The target is a bacterial STAS domain-containing protein. The site on it consists of the edge of a β-strand near the C-terminus and the hydrophobic surface between that strand and a neighbouring helix.

Target sequence: MEQHCPLDTLLICGVPVLQWRGAMSSFALRRCQQILQALAHNGYREIVLDLQQAVAGAPREWQHLLNALEKMLPAHTRAEVVLPASNAPMHHLKRMRVAPSVALALSHITRMPAASLQAALTTHVRWQEIRDEE

Starting design, a 66-residue minibinder: MSRSKKLTISARRVGDELVIKFTLTRRDDDGKRRRRVYLATIDLNTTNTREVRRFLPFAFSLILSD

A model of the two together, with the target as the first chain:
């Protein structure tokens, strides 16, 4: 059974950025929910979901997946979402906002100019779950 | 002792990064060993003590959540 968590949790300027690299499977979504709940429990209520390297099947699966992600957000959590290279379909989301880039999402959350953030886009902390391969 | 669950923590400095490895080993009811590994990579040039103090409870929340 291949249960690999495709999510890294980064801290950039005090903001959690969940970097999704791989399939948006039911396992990955459940792990995402656990991470979001742990973040909220520990006072992180404004986050970035970086889905630029996330893999979904058909384009219409993207709308279902975004709706599922919105429903799993903890109370009072707000998210900025960065999508893969897009055709920019309309997404009707109430607790999430689609942002053009991670830098612009961070600029909105921190209220810092995006140019100031470009030098600070170095990851402060990266948290990874590693598959044990013996 | 608690042989069914063991947490090992190691840290090393690699250049300007502190790499902390968390290894959670547990035995299920069959005695089978299950192992999960977590890695925290901390940039020592940009990260302050307050950020680390706030991050660690989040990390332990995940490790201990099953």
């Amino acid at each position: 059974m291949e249960q690999h968590c495709p999510l890294d949790t980064l801290l950039i300027c005090g903001v959690p950025v969940l970097q999704w690299r791989g399939a948006m499977s039911s396992f990955a979504l459940r792990r995402c929910q656990q991470i979001l709940q742990a973040l909220a429990h520990n006072g992180y209520r404004e986050i970035v979901l970086d889905l630029q390297q996330a893999v979904a099947g058909a384009p219409r699966e993207w709308q279902h997946l975004l709706n599922a992600l919105e429903k799993m957000l903890p109370a009072h959590t707000r998210a900025e979402v960065v999508l893969p290279a897009s055709n920019a379909p309309m997404h009707h989301l109430k607790r999430m906002r689609v942002a053009p880039s991670v830098a612009l999402a961070l600029s909105h959350i921190t209220r810092m100019p995006a140019a100031s953030l470009q030098a600070a886009l170095t990851t402060h902390v990266r948290w990874q779950e590693i598959r044990d391969e013996e | 002792m608690s042989r069914s669950k063991k947490l090992t923590i190691s840290a090393r400095r690699v250049g300007d990064e502190l790499v902390i490895k968390f290894t959670l080993t547990r035995r299920d009811d069959d005695g089978k060993r299950r192992r999960r590994v977590y890695l925290a990579t901390i940039d020592l040039n940009t990260t302050n003590t307050r950020e680390v103090r706030r991050f660690l409870p989040f990390a332990f929340s995940l490790i201990l959540s099953d």

Structures and outcomes alike are computed rather than measured, with each substitution judged by how a structure-predicting model scores the interface.

In the starting design, the binder's third strand pairs with the target's strand, with backbone hydrogen bonds from V37, L39, T41 and D43 to target I130, Q128, R126 and H124, respectively. The binder's helix lies alongside, placing F55 against target L11 and V125, and F58 against target T9, I35, A38, L39 and N42. Both also touch target W127, as do binder F22, Y38, A40, A59, L62 and I63. Each candidate is made from, and compared with, the best design so far, called the working design.

L62Y, in the binder's helix, is predicted to be neutral. The leucine packs against target I35, A38 and W127. The tyrosine trades A38 for Q34 and hydrogen-bonds to target R31 and E129, while binder F58 loses target T9. The polar gains may only offset the lost packing, and the leucine stays.

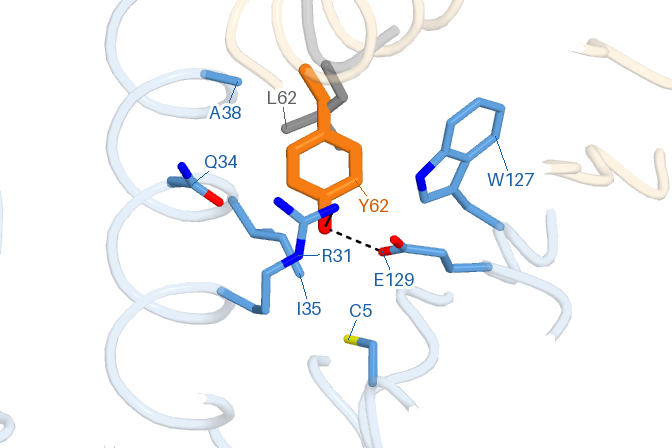
L62Y near target R31, I35, W127 and E129, with the old side chain in gray, the new one in orange and target residues in blue. Throughout, dashed lines are the polar contacts of just the one model drawn; the text goes by what most predictions agree on, which may be fewer bonds.

F58R ranks far worse, and the model cannot place the binder with confidence. The phenylalanine fills a largely nonpolar patch between the target's helix and W127, where burying a charge would probably be costly.

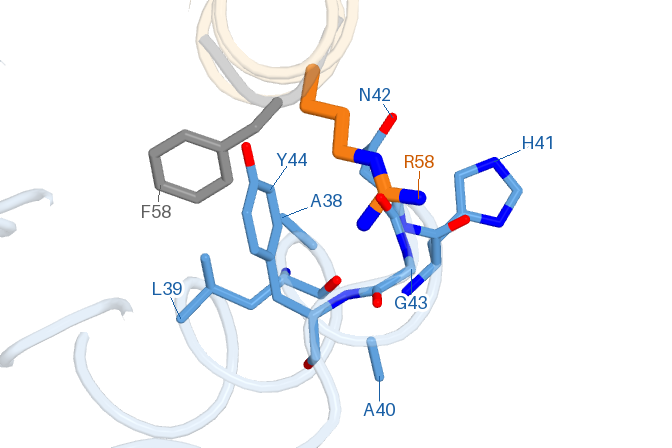
F58R, superimposed on the working design's pose, beside target A38, L39, N42 and Y44.

A11P+Y38K is predicted to be strongly deleterious. Binder position 11, in the first strand, has no stable target contact in either form, but proline could disrupt that strand. In the third strand, K38 still lies against target W127 and E129 and forms salt bridges with E129 and D132, yet sits near the similarly charged target R31. Binder V37 loses its backbone bond to target I130, and binder I63 loses W127. Either substitution could be responsible.

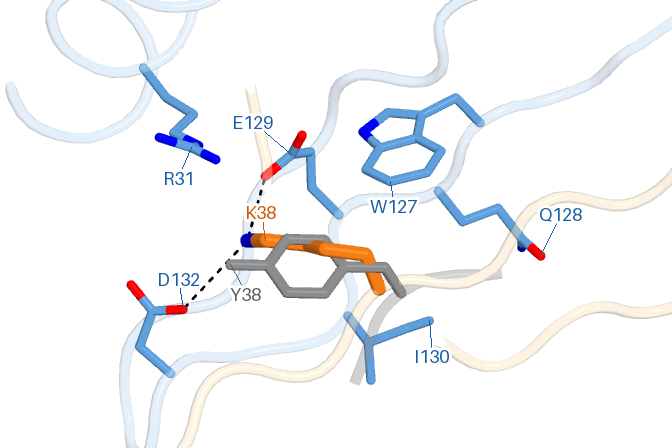
Y38K with target R31, W127, E129 and D132.

R33F+R54K is predicted to be harmless. Binder position 33, in the third strand, only grazes target E134 before and after. In the helix, K54 keeps the arginine's packing on target Y44 but not its hydrogen bond to the backbone of target G43. Binder T46 gains target T122, and binder R36 is no longer near the positive charge of target R31. The G43 bond appears dispensable, unless these shifts compensate. Neither substitution is kept.

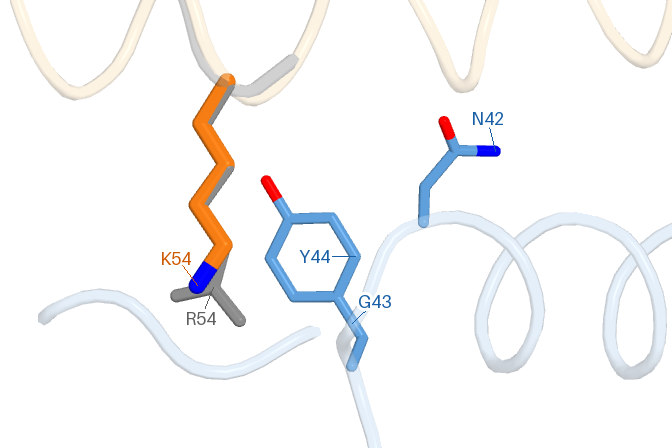
R54K beside target N42, G43 and Y44.

Y38H is inferior by the score. Histidine touches the same target residues as tyrosine, W127 and E129, so the contacts do not explain the decline. A smaller, more polar ring may cover the tryptophan less well.

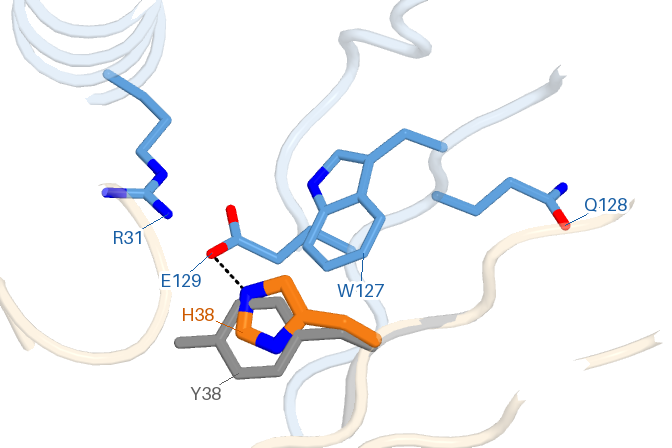
Y38H against target W127 and E129.

R35Y leaves the ranking essentially unchanged. The arginine, in the binder's third strand, forms a salt bridge with the target's C-terminal E134, whereas the tyrosine merely brushes target D132. Such a peripheral ion pair probably contributes little, and the working design is retained.

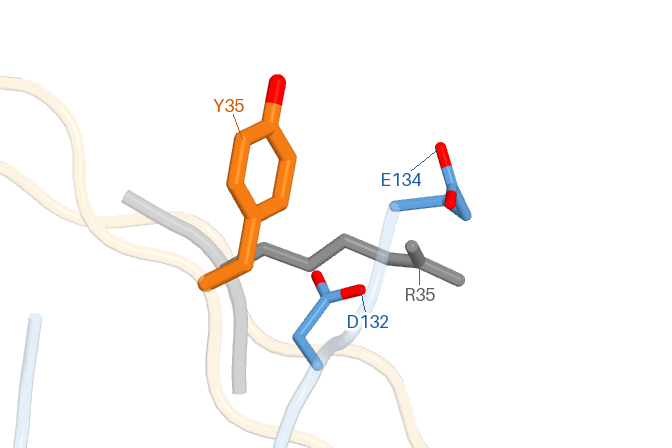
R35Y near target D132 and E134.

F55P+L62I is expected to reduce affinity severely, and no reliable binding pose emerges. Proline removes the ring that rests on target L11, V125 and W127 and is likely to distort the binder's helix. It is a more plausible cause than the conservative change at binder position 62, although the two are not separated.

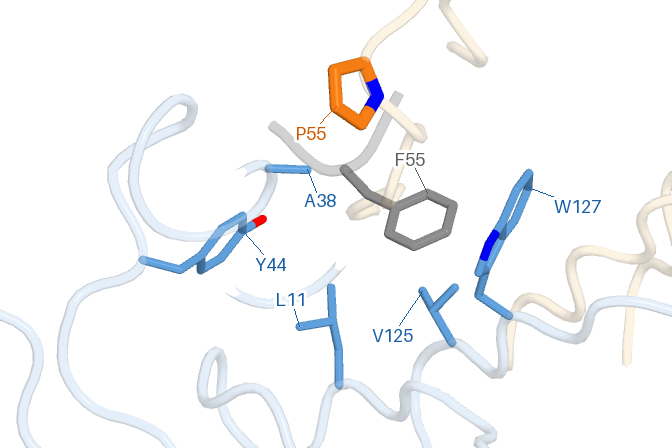
F55P, superimposed on the working design's pose, with target L11, V125 and W127.

F58Y+L62F ranks worse. Binder Y58 keeps target A38, L39 and N42 but loses T9, I35 and W127. Binder F62 keeps target I35 and A38 and adds R31 and Q34, but also leaves W127. The withdrawal of both helix residues from the tryptophan may account for the result, though neither substitution can be singled out.

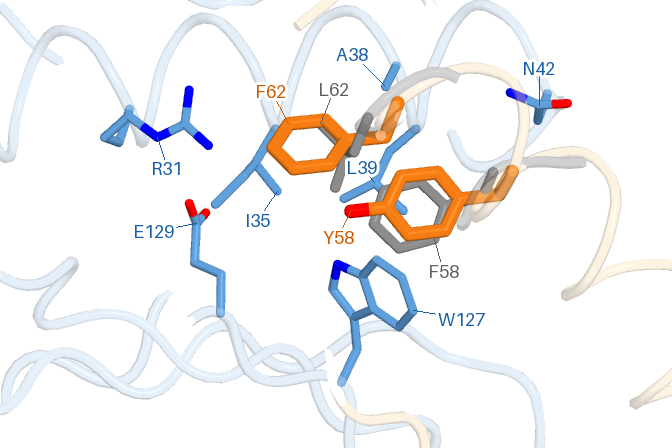
F58Y+L62F with target R31, I35, A38, L39, N42 and W127.

T46L+L62V is predicted to be beneficial and becomes the working design. In the loop before the binder's helix, L46 keeps the threonine's contact with target H124 and extends to T122. The smaller V62 gives up target I35 and A38 but retains W127, and binder S61 now packs against A38. Added nonpolar surface in the loop, a closer fit of the helix, or both could explain the gain.

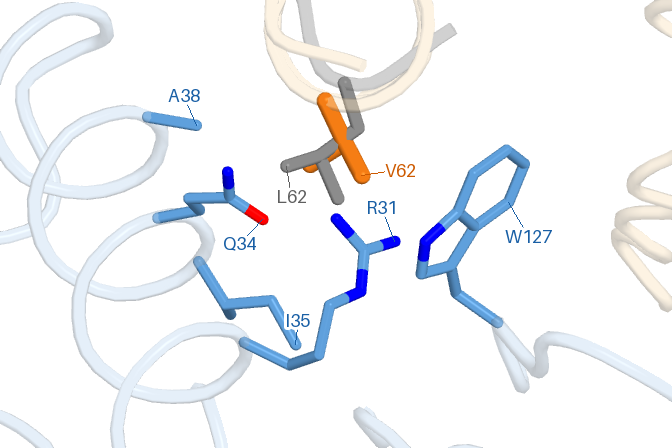
L62V with target I35, A38 and W127.

L39F+D43E is predicted to be harmful. Both positions lie in the binder's pairing strand and keep their backbone bonds, to target Q128 and H124 respectively, along with their packing on target I130 and H124. The contacts offer no explanation for the loss.

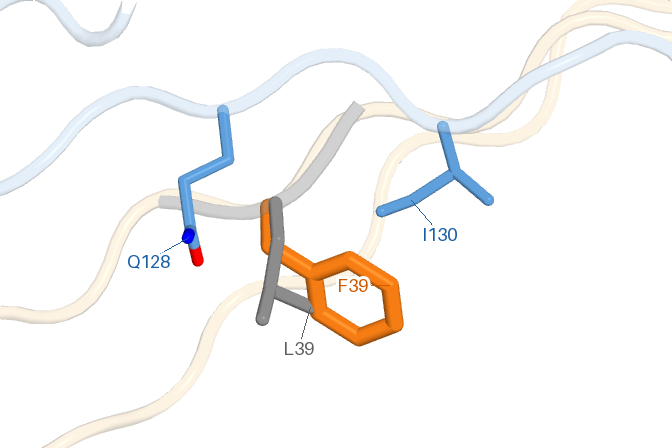
L39F beside target Q128 and I130.

A40L+I42V, in the same strand, is inferior by the score. Binder L40 adds target V125 to the alanine's contact with W127, while the shortened V42 loses V125 and only skims target H124. Leucine may crowd the area around the tryptophan, or valine may leave a gap.

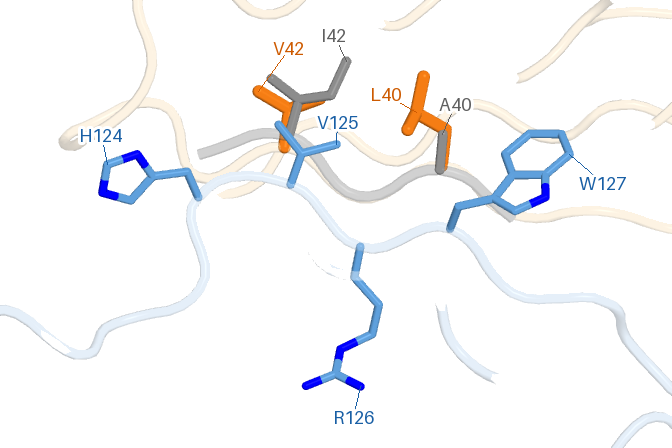
A40L+I42V along target H124, V125, R126 and W127.

F55W is expected to reduce affinity. The tryptophan meets the same target residues as the phenylalanine, L11, V125 and W127, so no lost contact accounts for this. The larger ring may fit the enclosed space less well.

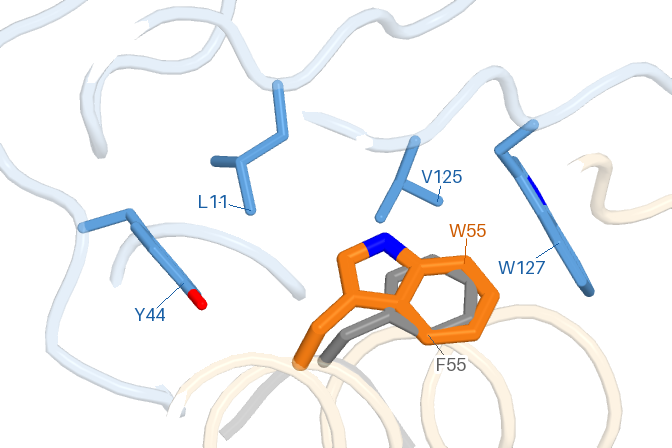
F55W among target L11, Y44, V125 and W127.

F22Y, in the binder's second strand, ranks worse. Either ring packs against target W127, leaving the cause unclear. The added hydroxyl may be poorly accommodated in nonpolar surroundings.

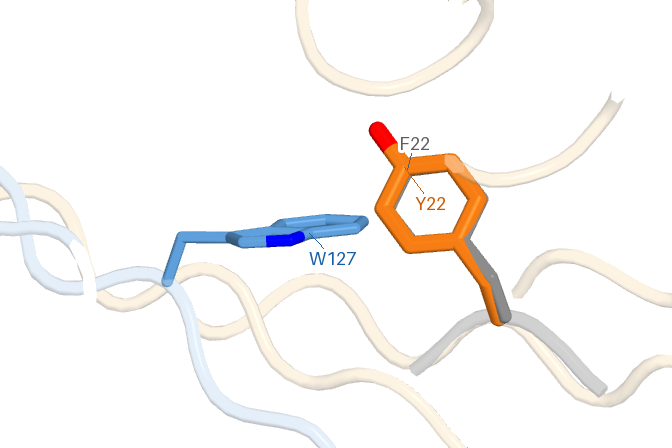
F22Y next to target W127.

Y38W is superior by the score and is carried forward with T46L+L62V. The tryptophan keeps the tyrosine's contacts with target W127 and E129 and adds Q128, and binder D66 no longer lies near the negative charge of E129. Together with the histidine result, this suggests that a broad aromatic face suits this stretch of the target's strand.

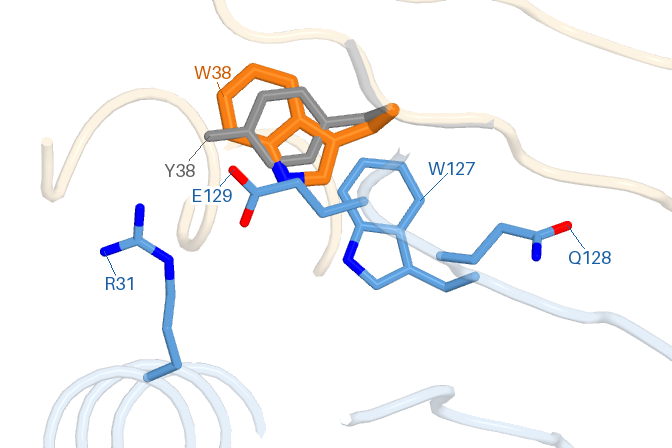
Y38W over target W127, Q128 and E129.

V37T+F58W is predicted to be strongly deleterious. Binder T37 preserves the valine's backbone bond and packing with target I130 and adds a hydrogen bond to target D132, while binder R35 stops packing on D132. Binder W58 loses target I35 but keeps the phenylalanine's other partners. The bulkier ring may fit poorly, although this candidate alone cannot assign the cause.

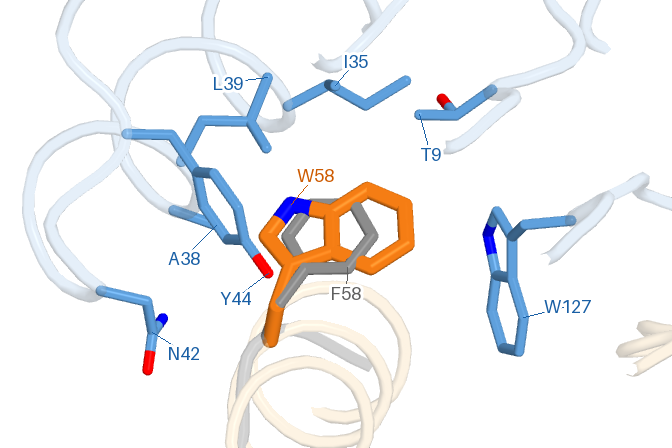
F58W with target T9, I35, A38, L39, N42 and W127.

F58I ranks worse. Isoleucine keeps target L39 and N42 and picks up Y44, but loses T9, I35, A38 and W127. Binder R54 loses target G43 and Y44, and binder D43 no longer packs on H124. New contacts, from binder R36 to target R31 and Q34 and from binder V62 to target I35, do not make up the difference. Hydrophobicity alone seems insufficient at position 58, where the shape of the phenyl ring appears to matter.

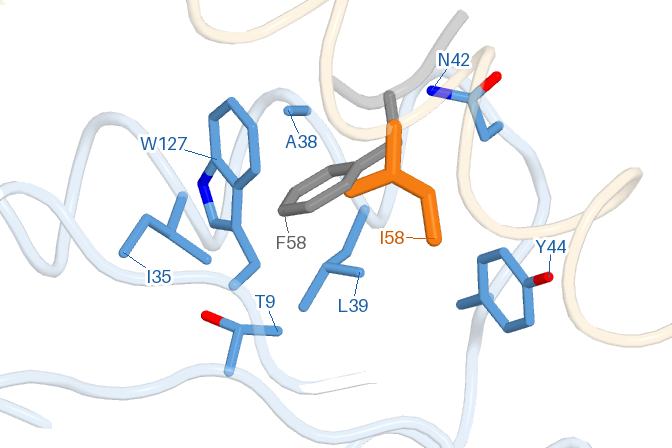
F58I with target I35, A38, L39, N42, Y44 and W127.

V37T on its own is predicted to be neutral and is not adopted. Threonine, similar in shape to valine, keeps the backbone bond and packing with target I130, although binder R35 loses its salt bridge to target D132 and binder W38 loses target Q128. This points to F58W as the main cause of the large decline with V37T+F58W.

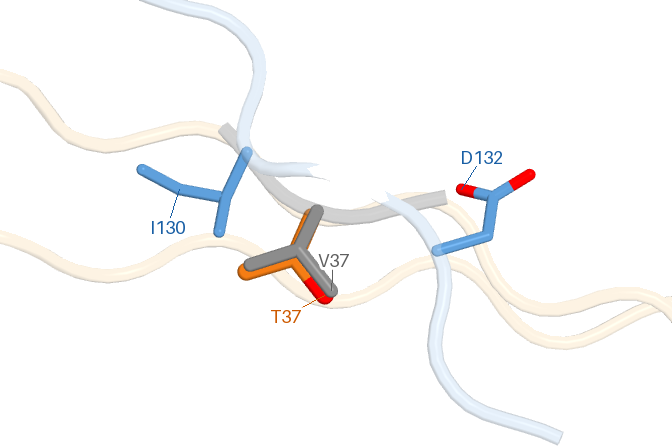
V37T beside target I130 and D132.

V62Y is predicted to be harmful. Tyrosine adds target Q34 and I35 to the valine's contact with W127, but binder F58 loses target T9 and binder S61 loses target A38. The hydrogen bonds seen with L62Y are absent. A large residue here may hold the binder's helix slightly away from the target. Because tyrosine matches leucine earlier yet trails valine now, L62V may have contributed to the gain from T46L+L62V, though the backgrounds differ.

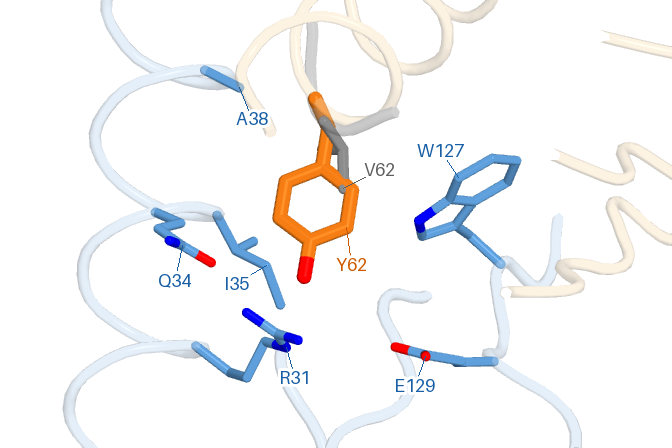
V62Y with target Q34, I35, A38 and W127.

The best design overall is the starting design with Y38W+T46L+L62V. It ranks better than the start, and its interface is predicted with confidence.

Final design: MSRSKKLTISARRVGDELVIKFTLTRRDDDGKRRRRVWLATIDLNLTNTREVRRFLPFAFSVILSD

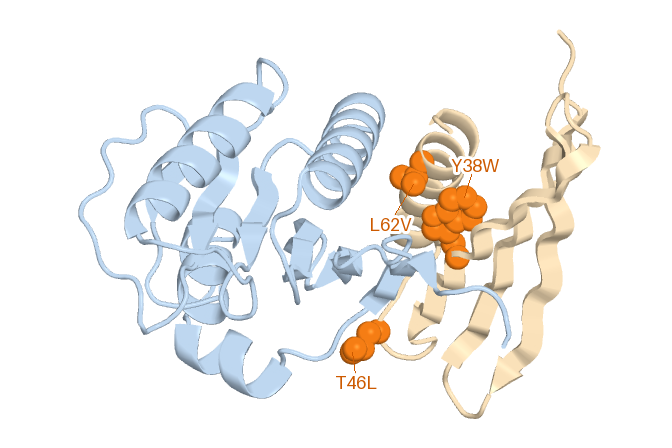
The final complex, with the target in pale blue, the binder in pale orange and the side chains that differ from the start as orange spheres.

For this target, the predictions favor a binder that pairs a strand with target H124 to I130 and surrounds target W127 with closely fitted nonpolar side chains. Phenylalanine is preferred at binder position 58, against the target's helix, at position 55, over target L11 and V125, and at position 22, beside W127. Position 38 does best with the broad ring of tryptophan. A small hydrophobic residue, valine, is favored at position 62, together with leucine at position 46 to reach target T122 and H124. The pairing strand is best left with L39, A40, I42 and D43, although these were changed only in pairs.

The predictions disfavor charge, added bulk or a branched aliphatic side chain at binder position 58, larger or more polar replacements for F55 and F22, and histidine at position 38. Proline in the binder's helix or strands is also suspect, though it was never tried alone. Binder positions 33, 35, 37 and 54, at the rim, tolerate the substitutions tried, and no candidate whose new side chains add a hydrogen bond or salt bridge improves on the working design. The predicted gains come instead from adjusting nonpolar packing along the paired strand and around target W127.